Tuning a nanobody against a GNAT family acetyltransferase

The surface covered by this nanobody lay on a GNAT family acetyltransferase from Actinoplanes. It centered on the exposed face of a helix, where small and hydrophobic side chains sat among charged ones, and it extended onto neighboring strands and loops. All structures and outcomes here were computed rather than measured, so every statement about binding is a prediction drawn from a modeled interface.

Target sequence: MDQGGVLHIAYRGSEAVGFTVVVGAELVYLAVDPHSWGSGVGSALLAHVDAEARVAGFSELELWVIAGNERAIAVYERAGWTRTSNVKNGERRLVRQLTDD

Starting nanobody: EVQLVESGGGLVQPGGSLRLSCTASGMIFRNNSMGWYRQAPGNQRELAATISADGITTYADSVKGRFTISRDKNTVYLQMNSLKPEDTAVYYCHLAILFASGRYRHYWGQGTQVTVSS

The predicted pose of the binder on its target:
């Protein structure tokens, strides 16, 4: 079966608190329930996204974020993403390297 | 250095249960996730379940409701109930540590075979 995206849902107990959708080497969606902000949900989701991309043989992940959303960009930068000069349709491409050292 | 010691695999009948465990030793930073990936013959290694140090869990759709991940400090457990032949795979313990740089470092166990066959 050919799948266009991979969905992973994060839970605290039985409560869904966030999810990711990844297509190839692109993190297409990353969502965290607002009442769970600051509780490590984003980091937990990124841990397995990073691992799965490495297992699949990718050397780099990418995502696109609204170019003027400096708060979101800063959050991604603290999580190890690097902003690029590539802006399309009002969105900026950020990349995350998957090779160690 | 970080080391992962895993156990609990084996042969079981369809509908049976197994419990995997894995203990991480060495320096472990507070921001980490532990879990299990599995690889069936001819397939890519795929997520089965993860749990963060803060108790945040993720499950593959194919195992949700049947597998339960839990942890006690640096030991992670995977309770596998209602096992199906499709669950036959090598199960790898996985640890992801988030460093201050924002990068993850990933560690893998040697793998333990789970075989579900009548």

Residues are numbered sequentially along each chain, without an antibody numbering scheme. In the starting model, the binder's CDR2 loop lay along the target strand from H8 to R12, while CDR3 covered the helix around A47, D50 and R54 and reached target R96. Binder framework residues Y37, L47 and W108 also leaned on that helix. Each variant was made from the baseline, meaning the best design so far, and compared with it.

I97V, in CDR3, was predicted to destabilize the complex. The isoleucine had made no consistent contact with the target, and the valine variant could not be placed with confidence. The contacts did not explain why removing a single carbon mattered, and the starting design remained the baseline.

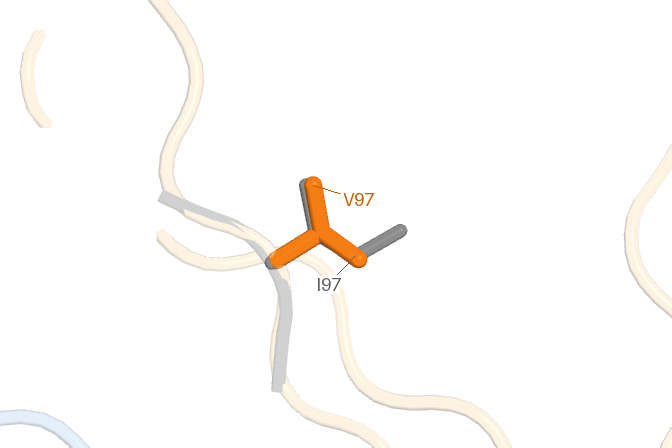
Binder mutation I97V, with the old side chain in gray and the new one in orange; target residues, blue in close-ups, are too distant to be drawn here. Dashes in these pictures mark polar contacts in a single prediction; only those that persist from model to model count as bonds in the text.

Y104D, also in CDR3, was predicted to destabilize the complex strongly. The tyrosine had rested against target L46, A47, D50 and R96 and formed a hydrogen bond to the backbone of target S43. No reliable pose emerged for the variant, but aspartate would remove the broad ring and bring a negative charge near target D50, either of which could have been costly.

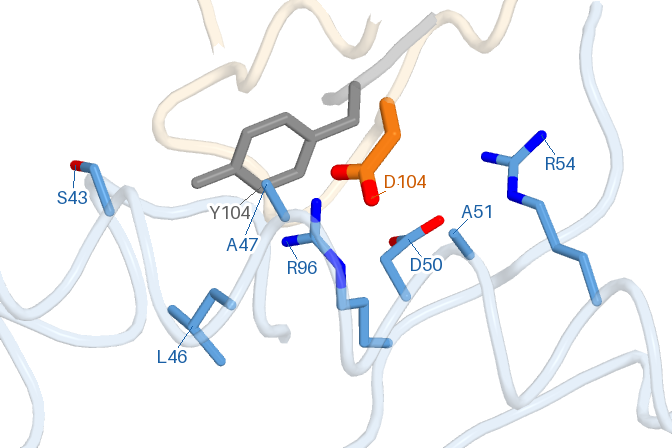
Y104D overlaid on the baseline pose, with target residues including L46, A47, D50 and R96.

A large predicted destabilization followed from G102D in CDR3. The glycine had used its backbone to hydrogen-bond with target R96, and the variant's position on the target was uncertain. Glycine fits tight spaces and adopts backbone angles that other residues resist, so a side chain may have disturbed this part of the loop.

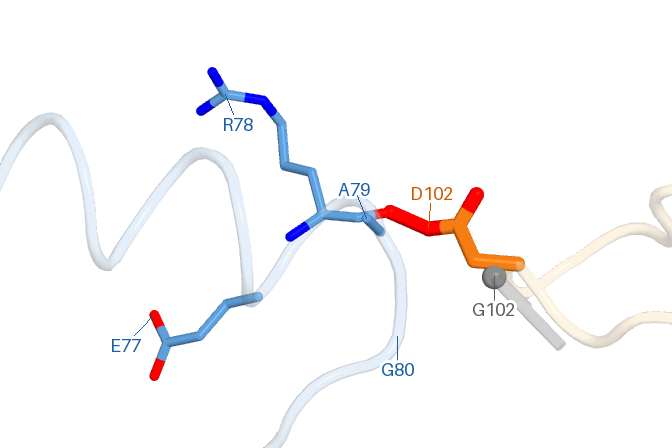
G102D beside target E77, R78, A79 and G80.

With Y104W, the complex was predicted to be far less stable. Tryptophan preserved aromatic character, but there was no trustworthy model to show whether it preserved the tyrosine's contacts with the target helix and R96. Its larger double ring may have been the wrong shape for the site, and tyrosine stayed.

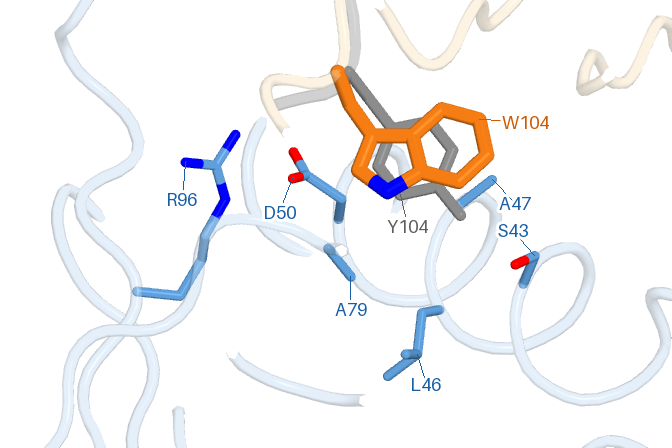
Y104W among target S43, L46, A47, D50, A79 and R96.

In CDR2, D54T was predicted to destabilize the complex markedly. The aspartate had only grazed target loop residues S39 and G40, and the threonine variant had no dependable pose. So light a contact hardly accounted for the loss. One possibility was that aspartate, a common residue in turns, helped to shape CDR2.

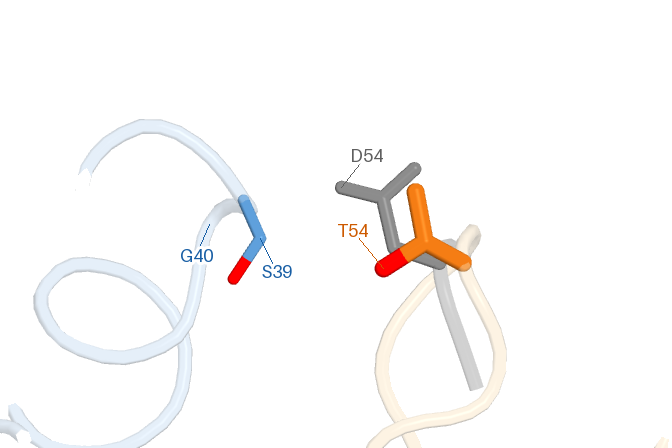
D54T overlaid on the baseline pose, next to target S39 and G40.

T58I+R105E, pairing a CDR2 mutation with one in CDR3, was predicted to stabilize the complex and became the baseline. The threonine had touched target H8, I9 and H48. Isoleucine kept H8 and H48 and exchanged I9 for A10 and L45, nonpolar neighbors well suited to a hydrocarbon side chain. Binder position 105 made no lasting contact as either arginine or glutamate.

Elsewhere, binder Y37 gained a hydrogen bond to target E52 and contact with V55, and binder Y104 gained a hydrogen bond to the backbone of target A47. Binder R103 lost both its close approach to the like-charged target R54 and its hydrogen bond to the backbone of target T99, while binder L47 lost contact with target H8. Better packing at position 58 was a plausible cause of the gain, but neither mutation was tested alone, so neither could take the credit.

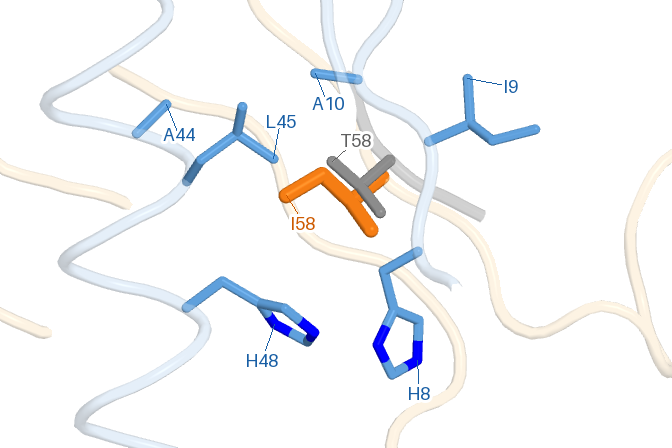
T58I with target H8, I9, A10, A44, L45 and H48.

Adding S101E in CDR3 gave a complex predicted to be more stable, and the mutation was carried forward. The serine had no regular partner on the target, whereas glutamate brushed target R78 and G80. Attraction between the new negative charge and the arginine may have helped, although the contact was light and no salt bridge was seen.

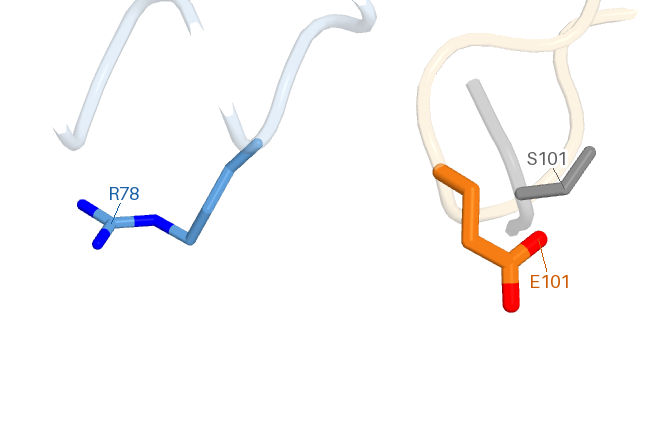
S101E and target R78.

Y104R was predicted to destabilize the complex. In this baseline, the tyrosine lay against target A47, D50 and R96. Arginine retained the contacts with A47 and D50 and formed a salt bridge to D50, but it also placed its positive charge close to target R96. With opposite target charges so near each other, attraction to one probably came with repulsion from the other, on top of the loss of the ring.

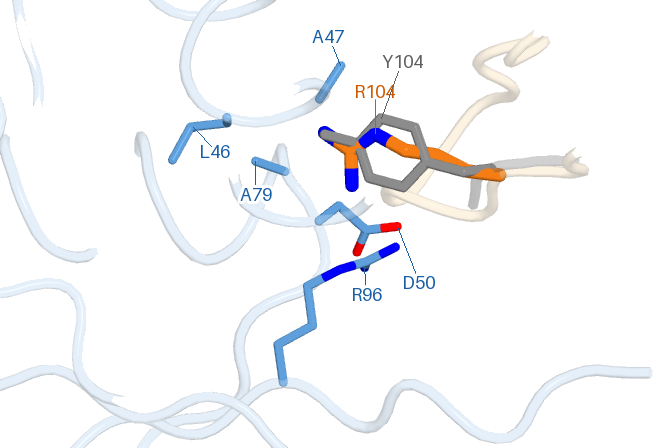
Y104R with target L46, A47, D50, A79 and R96.

For I58R in CDR2, the prediction was a severe destabilization. The isoleucine had been nestled against target H8, A10 and H48, and the arginine variant could not be positioned reliably. A long, charged side chain was probably hard to fit between strand and helix, where it would have to give up some of its surrounding water.

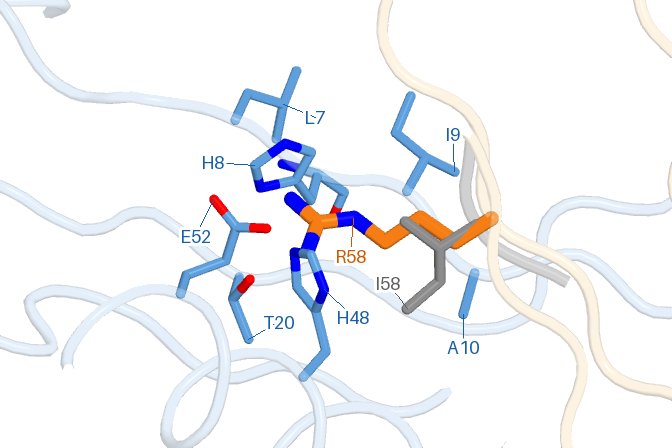
I58R overlaid on the baseline pose, with target residues including H8, A10, H48 and E52.

The CDR3 pair L98E+H106D was predicted to destabilize the complex greatly. Binder L98 had only skimmed target S43, but H106 had hydrogen-bonded to target D50 and R54 and pressed against A51 and R54. The variant yielded no convincing pose. An aspartate facing target D50 could have turned a hydrogen bond into repulsion, though the loss of leucine might also have contributed. Neither mutation was kept.

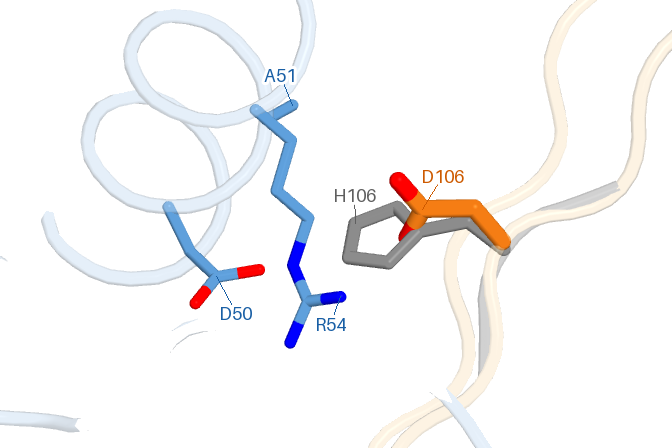
H106D overlaid on the baseline pose, near target D50, A51 and R54.

I56Y, in CDR2, sharply lowered the predicted stability of the complex. Isoleucine had contacted target A10, R12, V41 and A44. Tyrosine kept R12 and V41 but left both alanines, reaching instead to target V17, S39 and G40 and hydrogen-bonding to S39. The hydrogen bonds from binder Y37 to target E52 and from binder H106 to target R54 also disappeared. The ring may have been too bulky to settle against the alanines, and its new contacts evidently did not make up for the change.

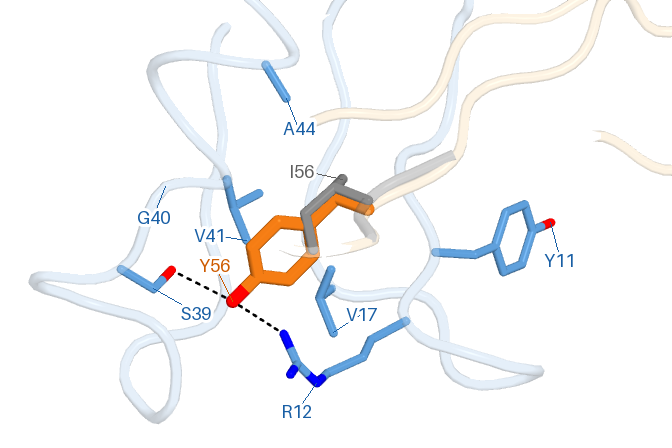
I56Y with target residues including R12, V17, S39, G40, V41 and A44.

G102E was predicted to destabilize the complex. The backbone hydrogen bond to target R96 survived, and the glutamate added contact with target G80, so the contacts alone did not explain the result. Taken with G102D, it suggested that this CDR3 position favored the small size or flexibility of glycine, or else disfavored a negative charge.

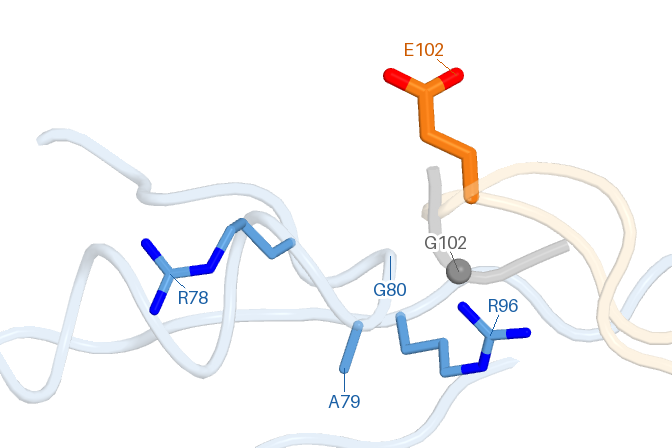
G102E beside target R78, A79, G80 and R96.

The complex was predicted to be much less stable with I58N. Asparagine is close to isoleucine in size, but its amide needs hydrogen-bond partners, which the patch formed by target H8, A10 and H48 may not have offered in a usable arrangement. The variant's pose was too uncertain to check this, though the result agreed with I58R in pointing toward a nonpolar side chain.

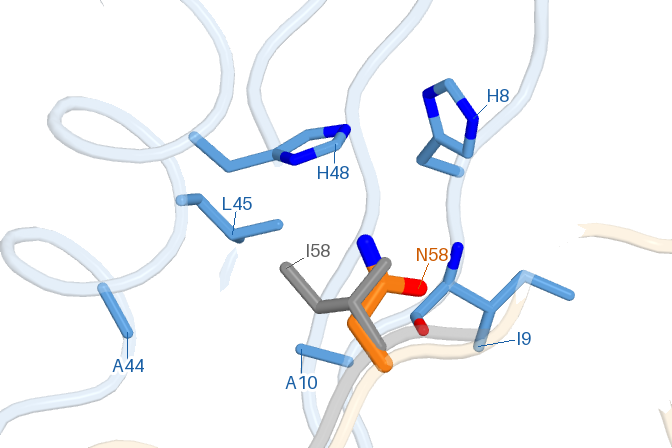
I58N overlaid on the baseline pose, with target residues including H8, A10, L45 and H48.

I58L was predicted to destabilize the complex, though less than arginine or asparagine had. Leucine held on to target A10 and H48 but lost H8. Binder Y37 traded its hydrogen bond with target E52 for one with H48 and lost contact with V55. Binder H106 lost its hydrogen bond to target R54, while binder Y104 gained contact with target L46. Since leucine and isoleucine differ only in branching, shape appeared to matter here as well as hydrophobicity.

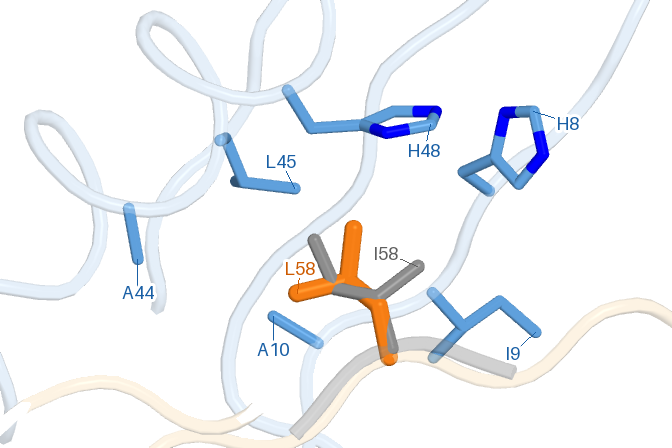
I58L with target H8, I9, A10, A44, L45 and H48.

T57S, in CDR2, left the predicted stability essentially unchanged. Threonine and serine both formed a backbone-to-backbone hydrogen bond with target Y11. That bond does not involve the side chain, which probably explained why a methyl group could be spared. The baseline kept threonine.

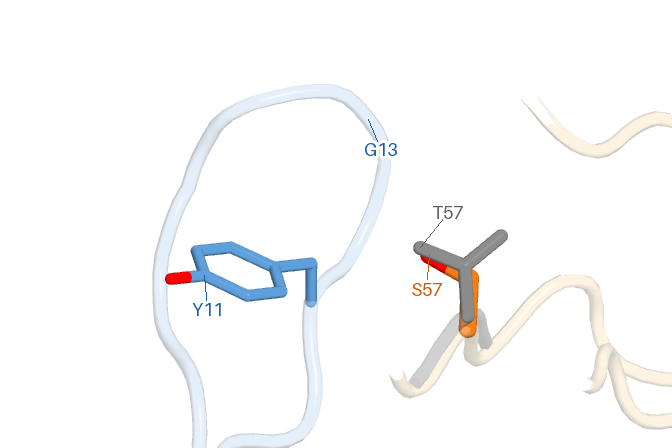
T57S next to target Y11 and G13.

Y104F was predicted to be about neutral for the stability of the complex. Phenylalanine maintained the contacts with target A47, D50 and R96 and also touched L46. Alongside the aspartate, tryptophan and arginine variants, this suggested that the six-membered ring did most of the work and that the hydroxyl was dispensable in this baseline. Tyrosine was retained.

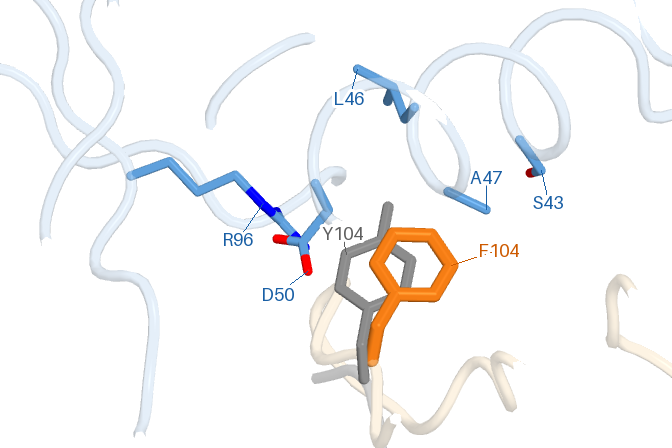
Y104F among target S43, L46, A47, D50 and R96.

A96M, near the start of the binder's CDR3, was predicted to stabilize the complex and joined the baseline. Alanine had made no persistent contact, whereas methionine reached target A47 and D50. Binder L47 also regained contact with target H8. The longer, flexible side chain probably filled spare room against the helix without introducing a charge.

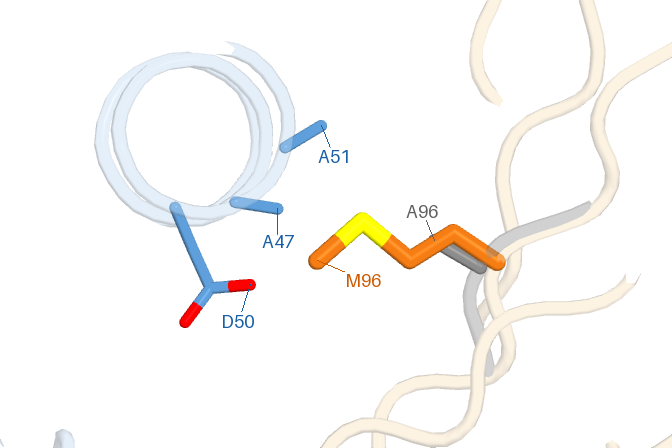
Binder mutation A96M with target A47, D50 and A51.

The best design overall carried T58I+A96M+S101E+R105E, and its complex was predicted to be far more stable than the starting one, with a confidently modeled interface.

Final nanobody: EVQLVESGGGLVQPGGSLRLSCTASGMIFRNNSMGWYRQAPGNQRELAATISADGITIYADSVKGRFTISRDKNTVYLQMNSLKPEDTAVYYCHLMILFAEGRYEHYWGQGTQVTVSS

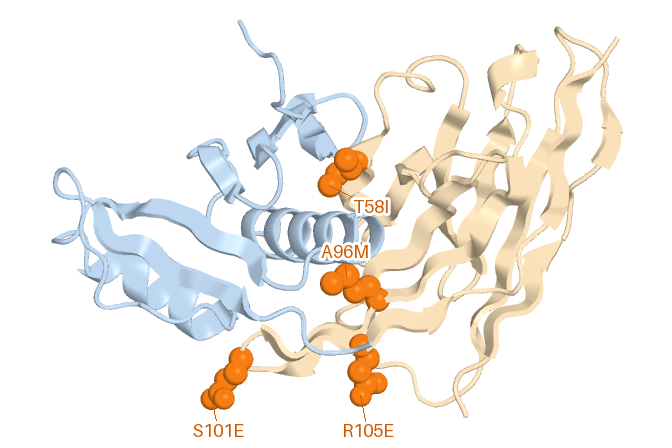
The whole final complex, with the target in pale blue, the binder in pale orange and the side chains that differ from the start as orange spheres.

The predictions favored a binder that met the target's helix and neighboring strand with closely fitted, largely nonpolar side chains. In CDR2, that meant isoleucine at 56 against target R12, V41 and A44, isoleucine at 58 against target H8, A10 and H48, and threonine or serine at 57, bonded through its backbone to target Y11. In CDR3, it meant methionine at 96 and tyrosine or phenylalanine at 104 over target A47 and D50, glycine at 102 beside target R96, and glutamate at 101 near target R78. Binder H106 hydrogen-bonded to target D50 and binder L98 lay on target A47, although these positions, like 105, were never varied alone. The unaltered framework residues Y37, R45, L47, K64 and W108 completed the interface.

The predictions disfavored larger rings at binder positions 56 and 104, polar or differently branched residues at 58, either charge at 104, and acidic residues at 102 or at 98 and 106 together. They also favored keeping binder D54 and I97, where modest changes lowered the predicted stability even though the original residues had little or no contact with the target.